# Mutating a minibinder against a class II aldolase/adducin family protein

The starting design is a 64-residue minibinder that lays its first strand alongside a strand of the target, a class II aldolase/adducin family protein from Alicyclobacillaceae. All structures and binding outcomes here come from computation, and none has been measured.

Target: MHAAVYRERASVGSVIHTHAPHATVFAVAHQPIPIVYEPLVRFGVTETIPVVPWAPRGSDASVNGIIDIVKGHPGVSAVLLANHGVLMFSRSPVEAVQLLATLDEAAELILNARLIGGEKPLPNEAFGQIEQRMREFAGAEK

Starting design: RLYEVMIEIPGSQFLEELIDENGRTYYRLYYRAADGEIRTWDFSRFEDRVEKAQALFEAFEASQ

Backbone model:
């Protein structure tokens, strides 16, 4: 990952831990959340949301498990804490709240889609196309 | 602690949802101040702490 993008997450950022109900279902089920909902991609979320193995809250094992997953997935925007909840990373508190709400909406849609045949992936080219369009919007606003 | 790792950089924030001894949800915001000390605020409503967290974030950005 380019240092500028990673530096924004590491320099000054917002992290939210919550028990968002639909995303937490995936945490309880030990299932990653696939990225199939375009509004998430508009926030720059393109990597599957991984599951961190369970460990006692506050333990070194719990902290190290989260760090290891984040290090192995430097572009990840959130992780599922097995049997517990969600940890969301963002550049600002308002953005973190918006992203969390969108992630939980995506999780709800996936759960419901699995009742009628299961979710389908976005085409591989869609991530780049959405990313390019979002850069165009950001440039126009500034 | 997780919050310590997540807010190593001054100005960074960690907001977590917690359950008190009576089973009620509350929220704790952790903030690493410029002096390196960790400050905390407890809130009963998610909306209240988002506003506080954003205000702290904006105040820190303005000081840079």
């Amino acid at each position: 990952m380019h240092a500028a993008v990673y530096r924004e997450r590491a320099s000054v950022g917002s992290v939210i831990h919550t028990h968002a109900p639909h995303a937490t279902v995936f945490a309880v089920a030990h299932q990653p959340i696939p990225i199939v909902y375009e509004p998430l991609v508009r926030f720059g979320v393109t990597e599957t949301i991984p599951v961190v193995p369970w460990a006692p809250r506050g333990s070194d094992a719990s902290v190290n498990g989260i760090i290891d997953i984040v290090k192995g997935h430097p572009g990840v925007s959130a992780v599922l804490l097995a049997n517990h909840g969600v940890l969301m990373f963002s550049r600002s508190p308002v953005e973190a709240v918006q992203l969390l709400a969108t992630l939980d909406e995506a999780a709800e849609l996936i759960l419901n889609a699995r009742l009628i045949g299961g979710e389908k992936p976005l085409p591989n080219e869609a991530f780049g196309q959405i990313e390019q369009r979002m850069r165009e919007f950001a440039g126009a606003e500034k | 602690r997780l919050y310590e790792v997540m807010i190593e950089i001054p100005g960074s924030q960690f907001l977590e949802e917690l359950i008190d001894e009576n089973g009620r949800t509350y929220y704790r915001l952790y903030y690493r101040a410029a002096d390196g000390e960790i400050r905390t605020w407890d809130f009963s409503r998610f909306e209240d702490r988002v506003e506080k967290a954003q205000a702290l974030f904006e105040a820190f950005e303005a000081s840079q």

Binder Gln13, Leu15 and Glu17 form backbone hydrogen bonds with target Gly13, Val15 and His17. In the binder's first helix, Leu2, Val5 and Met6 cover a hydrophobic patch made of target Val15, Ile66, Ile67 and Leu87. Its second helix rests against target Arg91 through Val94, and Val97.

Each candidate mutates the template, meaning the best binder design so far, and is compared with it.

## 1. Glu17His

Glu17His is predicted to bind more weakly. The original glutamate, on the binder's first strand, lies against target Thr18 and His19, hydrogen bonding to the threonine and to the backbone of His19. An imidazole ring may be unable to reproduce the carboxylate's interactions, though the candidate cannot be placed reliably.

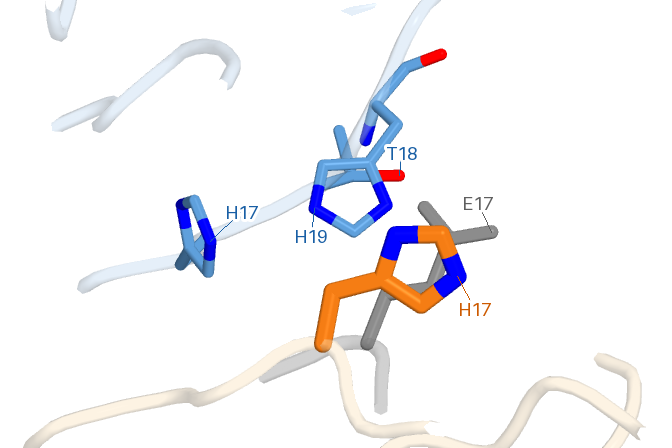
Glu17His overlaid on the template's pose, with the old side chain gray, the new one orange, and target His17, Thr18 and His19 blue. The close-ups each come from a single predicted structure, whose polar contacts are dashed; a bond that most other predictions lack is treated as absent in the text.

## 2. Gln54Phe

With Gln54Phe, predicted binding is greatly reduced. From the second helix, the glutamine touches target Val94 and hydrogen bonds to its backbone. Phenylalanine's side chain is bulkier and cannot make that bond, either of which could explain the loss. Its own contacts are uncertain.

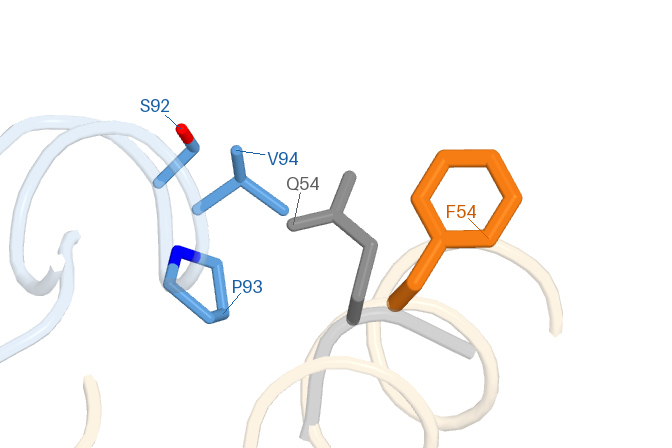
Gln54Phe overlaid on the template's pose, beside target Ser92, Pro93 and Val94.

## 3. Phe14Met

Phe14Met is less likely to bind, by the model. The phenylalanine projects from the first strand onto target Val15, His17 and Leu87. No dependable pose emerges for methionine, which is hydrophobic but probably too flexible to replace a flat ring here.

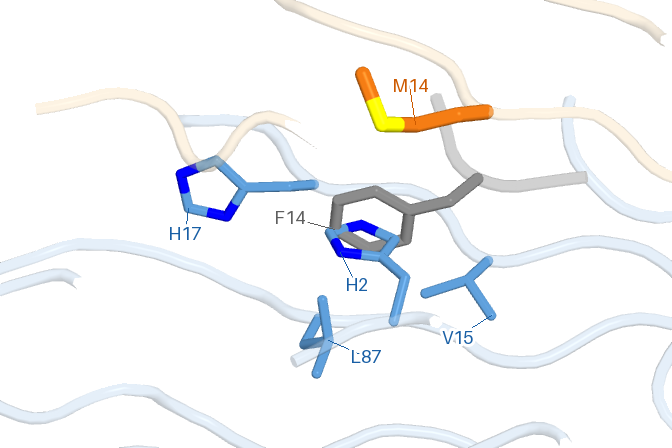
Phe14Met with target His2, Val15, His17 and Leu87.

## 4. Phe57Leu

Predicted binding is reduced by Phe57Leu. In the template, this second-helix ring lies across target Arg91, Ser92 and Pro93, where a loop enters a helix. Leucine presumably covers less of that surface, although its placement is unresolved.

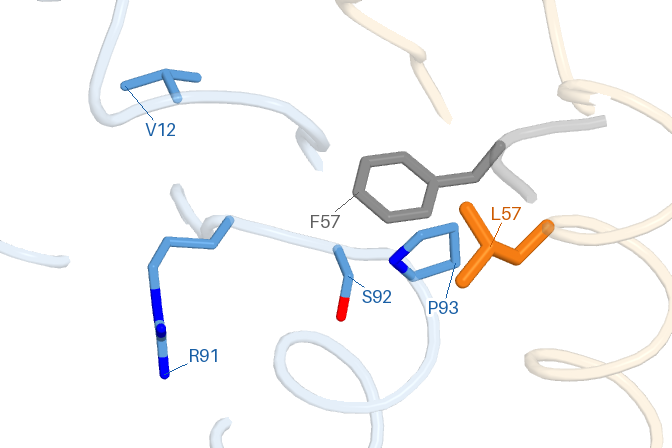
Phe57Leu with target Val12, Arg91, Ser92 and Pro93.

## 5. Phe14Trp

Phe14Trp is predicted to bind much more weakly. Tryptophan keeps an aromatic face for target Val15, His17 and Leu87, yet the model finds no convincing arrangement. Its larger ring system may not fit the space that phenylalanine occupies.

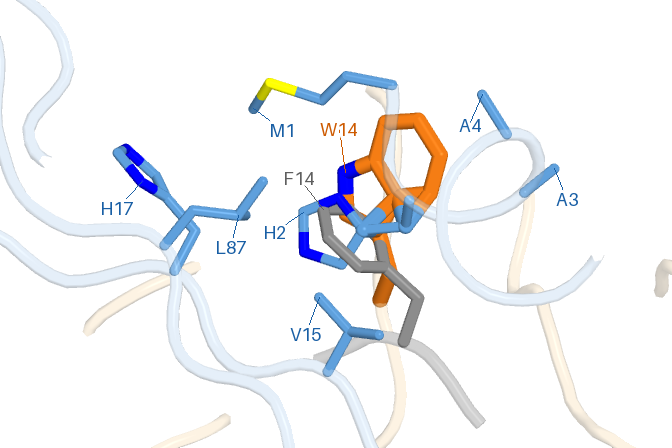
Phe14Trp with target Met1 through Ala4, Val15, His17 and Leu87.

## 6. Phe14Arg

The model makes Phe14Arg far less likely to bind. Its pose is uncertain, but keeping the template's would bring a charge toward target Val15 and Leu87. Stripping water from arginine beside these nonpolar residues is probably costly.

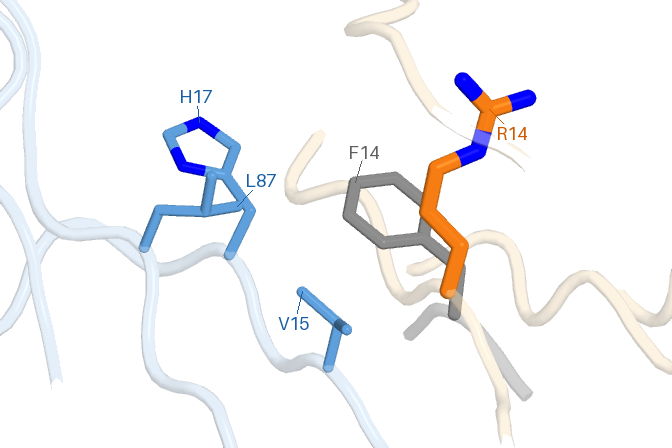
Phe14Arg overlaid on the template's pose, near target Val15, His17 and Leu87.

## 7. Ala53Val

Ala53Val reduces predicted binding. Alanine's methyl group sits against target Pro93, letting the second helix approach closely. Branched valine may crowd that spot and is also less suited to a helix, but there is no reliable pose to check for crowding.

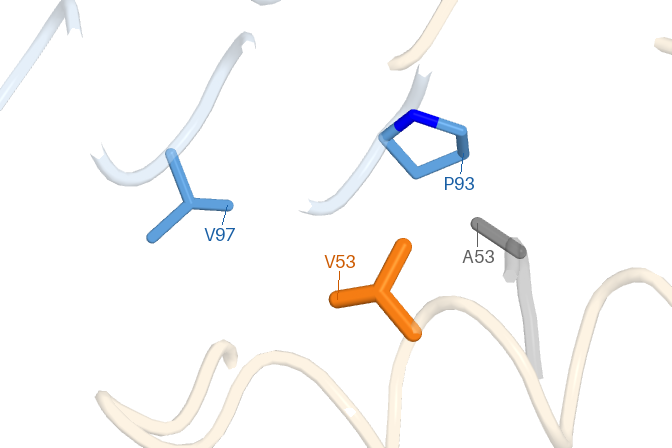
Ala53Val overlaid on the template's pose, beside target Pro93 and Val97.

## 8. Glu17Val

For Glu17Val, predicted binding falls sharply. Valine generally suits strands, but it lacks glutamate's reach and polar tip for target Thr18 and His19. Although its contacts are unknown, this result and the histidine result suggest that the site prefers a carboxylate.

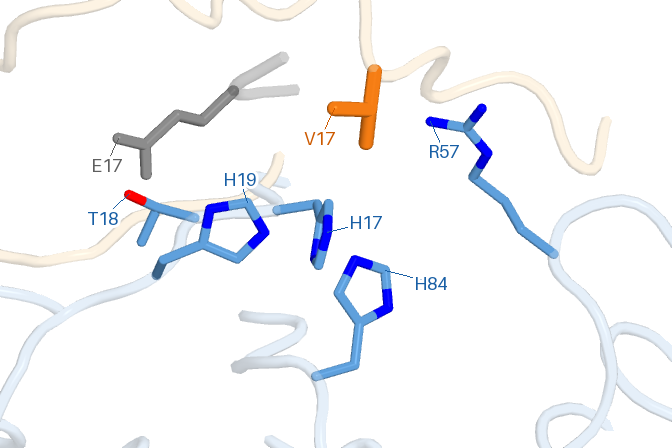
Glu17Val overlaid on the template's pose, with target His17, Thr18, His19, Arg57 and His84.

## 9. Arg28Glu

Arg28Glu is predicted to bind more weakly. The arginine, on the binder's second strand, has no lasting contact with the target, and the candidate's placement is unclear. Contacts do not explain the cost of this charge reversal.

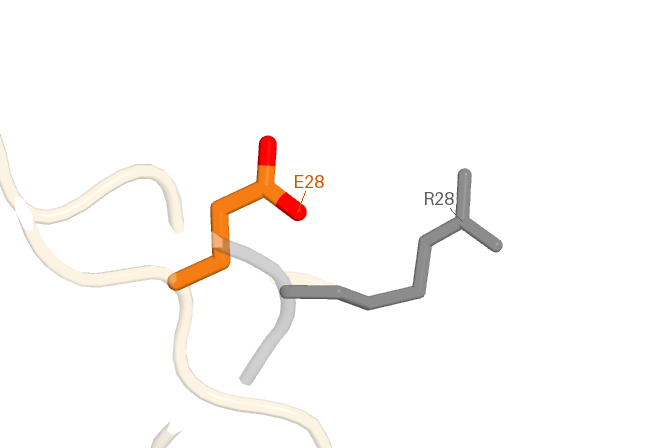
Arg28Glu, with no target residue near enough to draw.

## 10. Phe14Leu

Predicted binding drops with Phe14Leu. Leucine offers target Val15, His17 and Leu87 a smaller, branched surface, and yields no trustworthy pose. Since methionine, tryptophan and arginine also lose ground, phenylalanine's size and shape seem to matter along with its hydrophobicity.

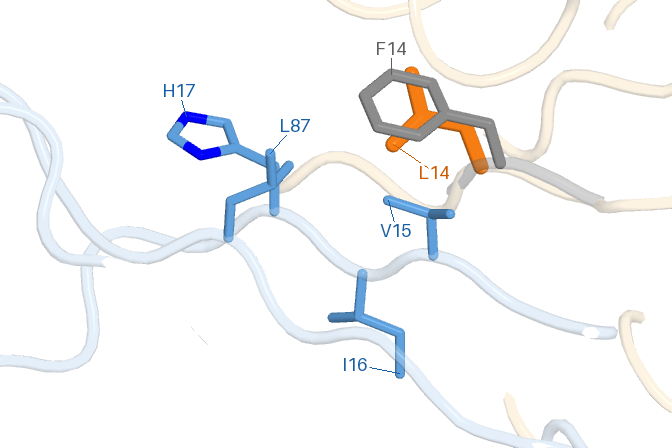
Phe14Leu with target Val15, Ile16, His17 and Leu87.

## 11. Ile9Lys

Ile9Lys is predicted to bind more tightly and replaces the starting design as the template. The isoleucine, in a binder loop, only grazes target Ala10 and Val12, and lysine makes no persistent contact in this candidate. A charged residue may suit an exposed loop better, but the contacts do not account for the gain.

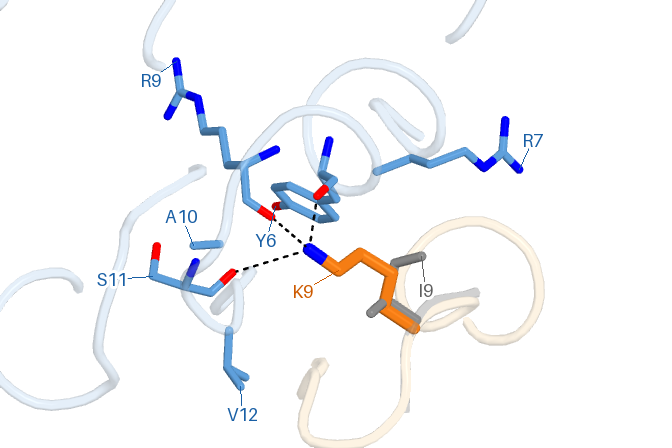
Ile9Lys with target Tyr6, Arg7 and Arg9 through Val12.

## 12. Ser12Leu

Ser12Leu is much less likely to bind, by the model, and is not kept. The serine brushes target Val12 and Gly13, just before the strand pairing begins. Leucine's bulk might obstruct that pairing, though the candidate cannot be positioned with confidence.

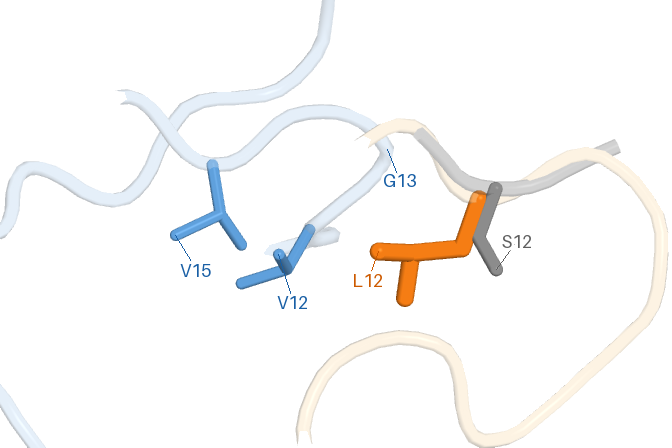
Ser12Leu with target Val12, Gly13 and Val15.

## 13. Glu16Asp

Predicted binding is improved by Glu16Asp, which joins Ile9Lys in the template. On the first strand, glutamate rests against target His17, whereas the shorter aspartate keeps the charge and only skims it. Elsewhere, binder Phe46 gains contact with target Ile16. A subtle adjustment of the interface may contribute, but the cause is unclear.

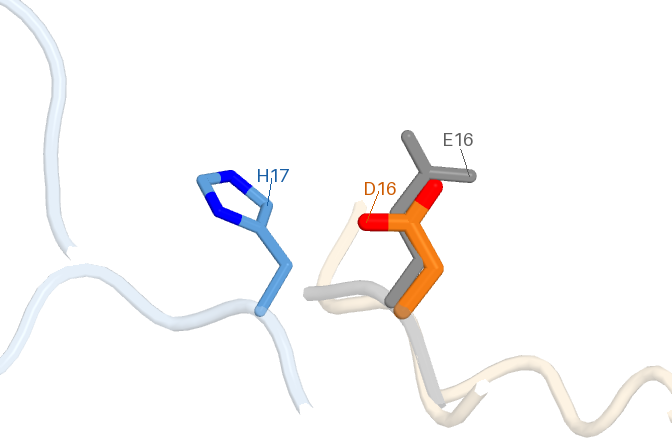
Glu16Asp beside target His17.

## 14. Ala53Lys

Ala53Lys greatly reduces predicted binding, so the template stands. Lysine still touches target Pro93, but the binder shifts. Its Gln54 loses the hydrogen bond to the backbone of target Val94 and its Phe57 leaves target Ser92, while its Glu17 gains a bond to the backbone of target His19. As with valine, extra bulk probably keeps the second helix from seating closely.

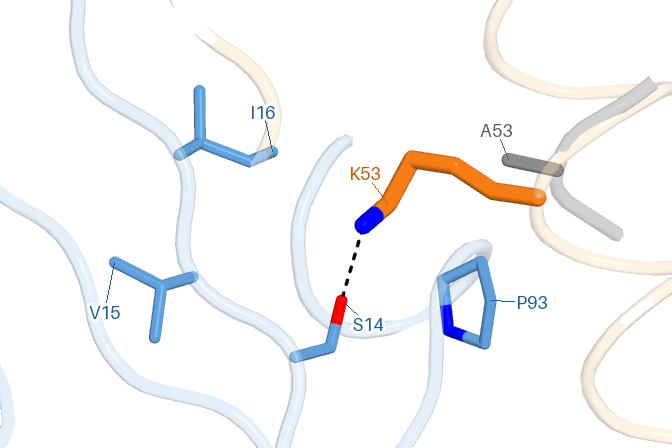
Ala53Lys with target Ser14, Val15, Ile16 and Pro93.

## 15. Arg49Met

Arg49Met is more likely to bind, by the model, and is carried forward. This second-helix arginine only just reaches target Ile16, and methionine has no consistent target partner. Binder Glu17 loses its hydrogen bond to target Thr18, and binder Phe46 its contact with target Ile16. These losses do not explain the improvement, but they suggest that neither interaction is essential.

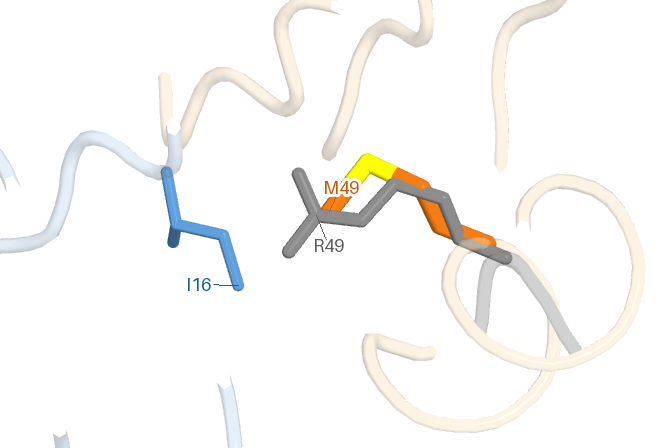
Arg49Met near target Ile16.

## 16. Leu15His

Leu15His is predicted to bind far more weakly and is discarded. Like leucine, this first-strand histidine pairs its backbone with target Val15 and His17 and lies against target Ile16. It adds a hydrogen bond to target Ser14 and contact with target Pro93, while binder Glu17 gains a bond to the backbone of target His19. The cost of burying a polar ring among nonpolar neighbors may outweigh these additions.

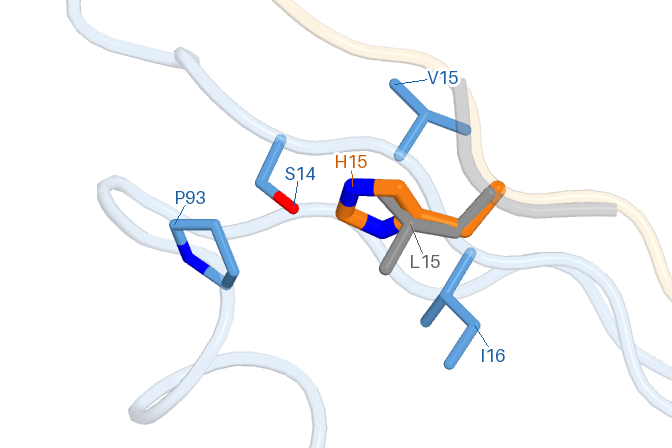
Leu15His with target Ser14, Val15, Ile16 and Pro93.

## The final design and what the target wants

The best design carries Ile9Lys, Glu16Asp and Arg49Met, and is predicted to bind much more tightly than the start.

Final design: RLYEVMIEKPGSQFLDELIDENGRTYYRLYYRAADGEIRTWDFSRFEDMVEKAQALFEAFEASQ

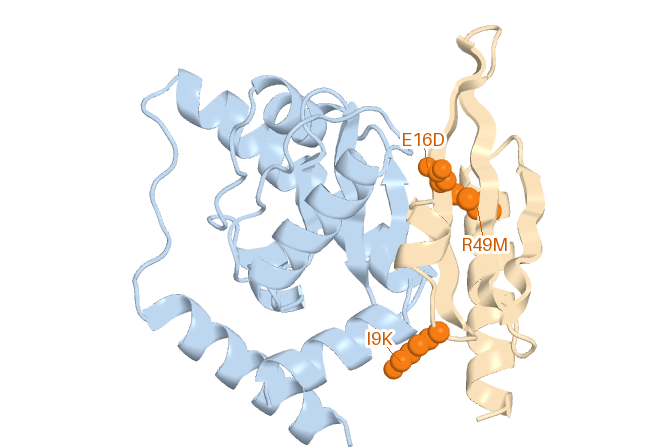
The whole final complex, with the target pale blue, the binder pale orange and the mutated side chains as orange spheres.

Its confidently modelled interface preserves the strand pairing and both helical contact patches. In this structure, binder Lys9 touches target Ser11, binder Asp16 rests on target His17, and binder Glu17 hydrogen bonds to target His19.

The predictions favor a binder strand paired with the target backbone from Gly13 to His17. It should carry phenylalanine at 14 for target Val15 and Leu87, nonpolar leucine at 15 for target Ile16, and glutamate at 17 for target Thr18 and His19. On the second helix, they favor a small alanine at 53 against target Pro93, a hydrogen-bonding glutamine at 54 for the backbone of target Val94, and a phenylalanine ring at 57 over target Arg91 to Pro93. Hydrophobic contacts from binder Leu2, Val5, Met6, Phe46 and Val50 persist, though no mutation tests them.

The predicted gains come at the binder's periphery, from lysine at 9, aspartate at 16 and methionine at 49. The predictions disfavor added bulk at 12 or 53, a polar ring at 15, charge reversal at 28, and every replacement tried at 14, 17, 54 and 57.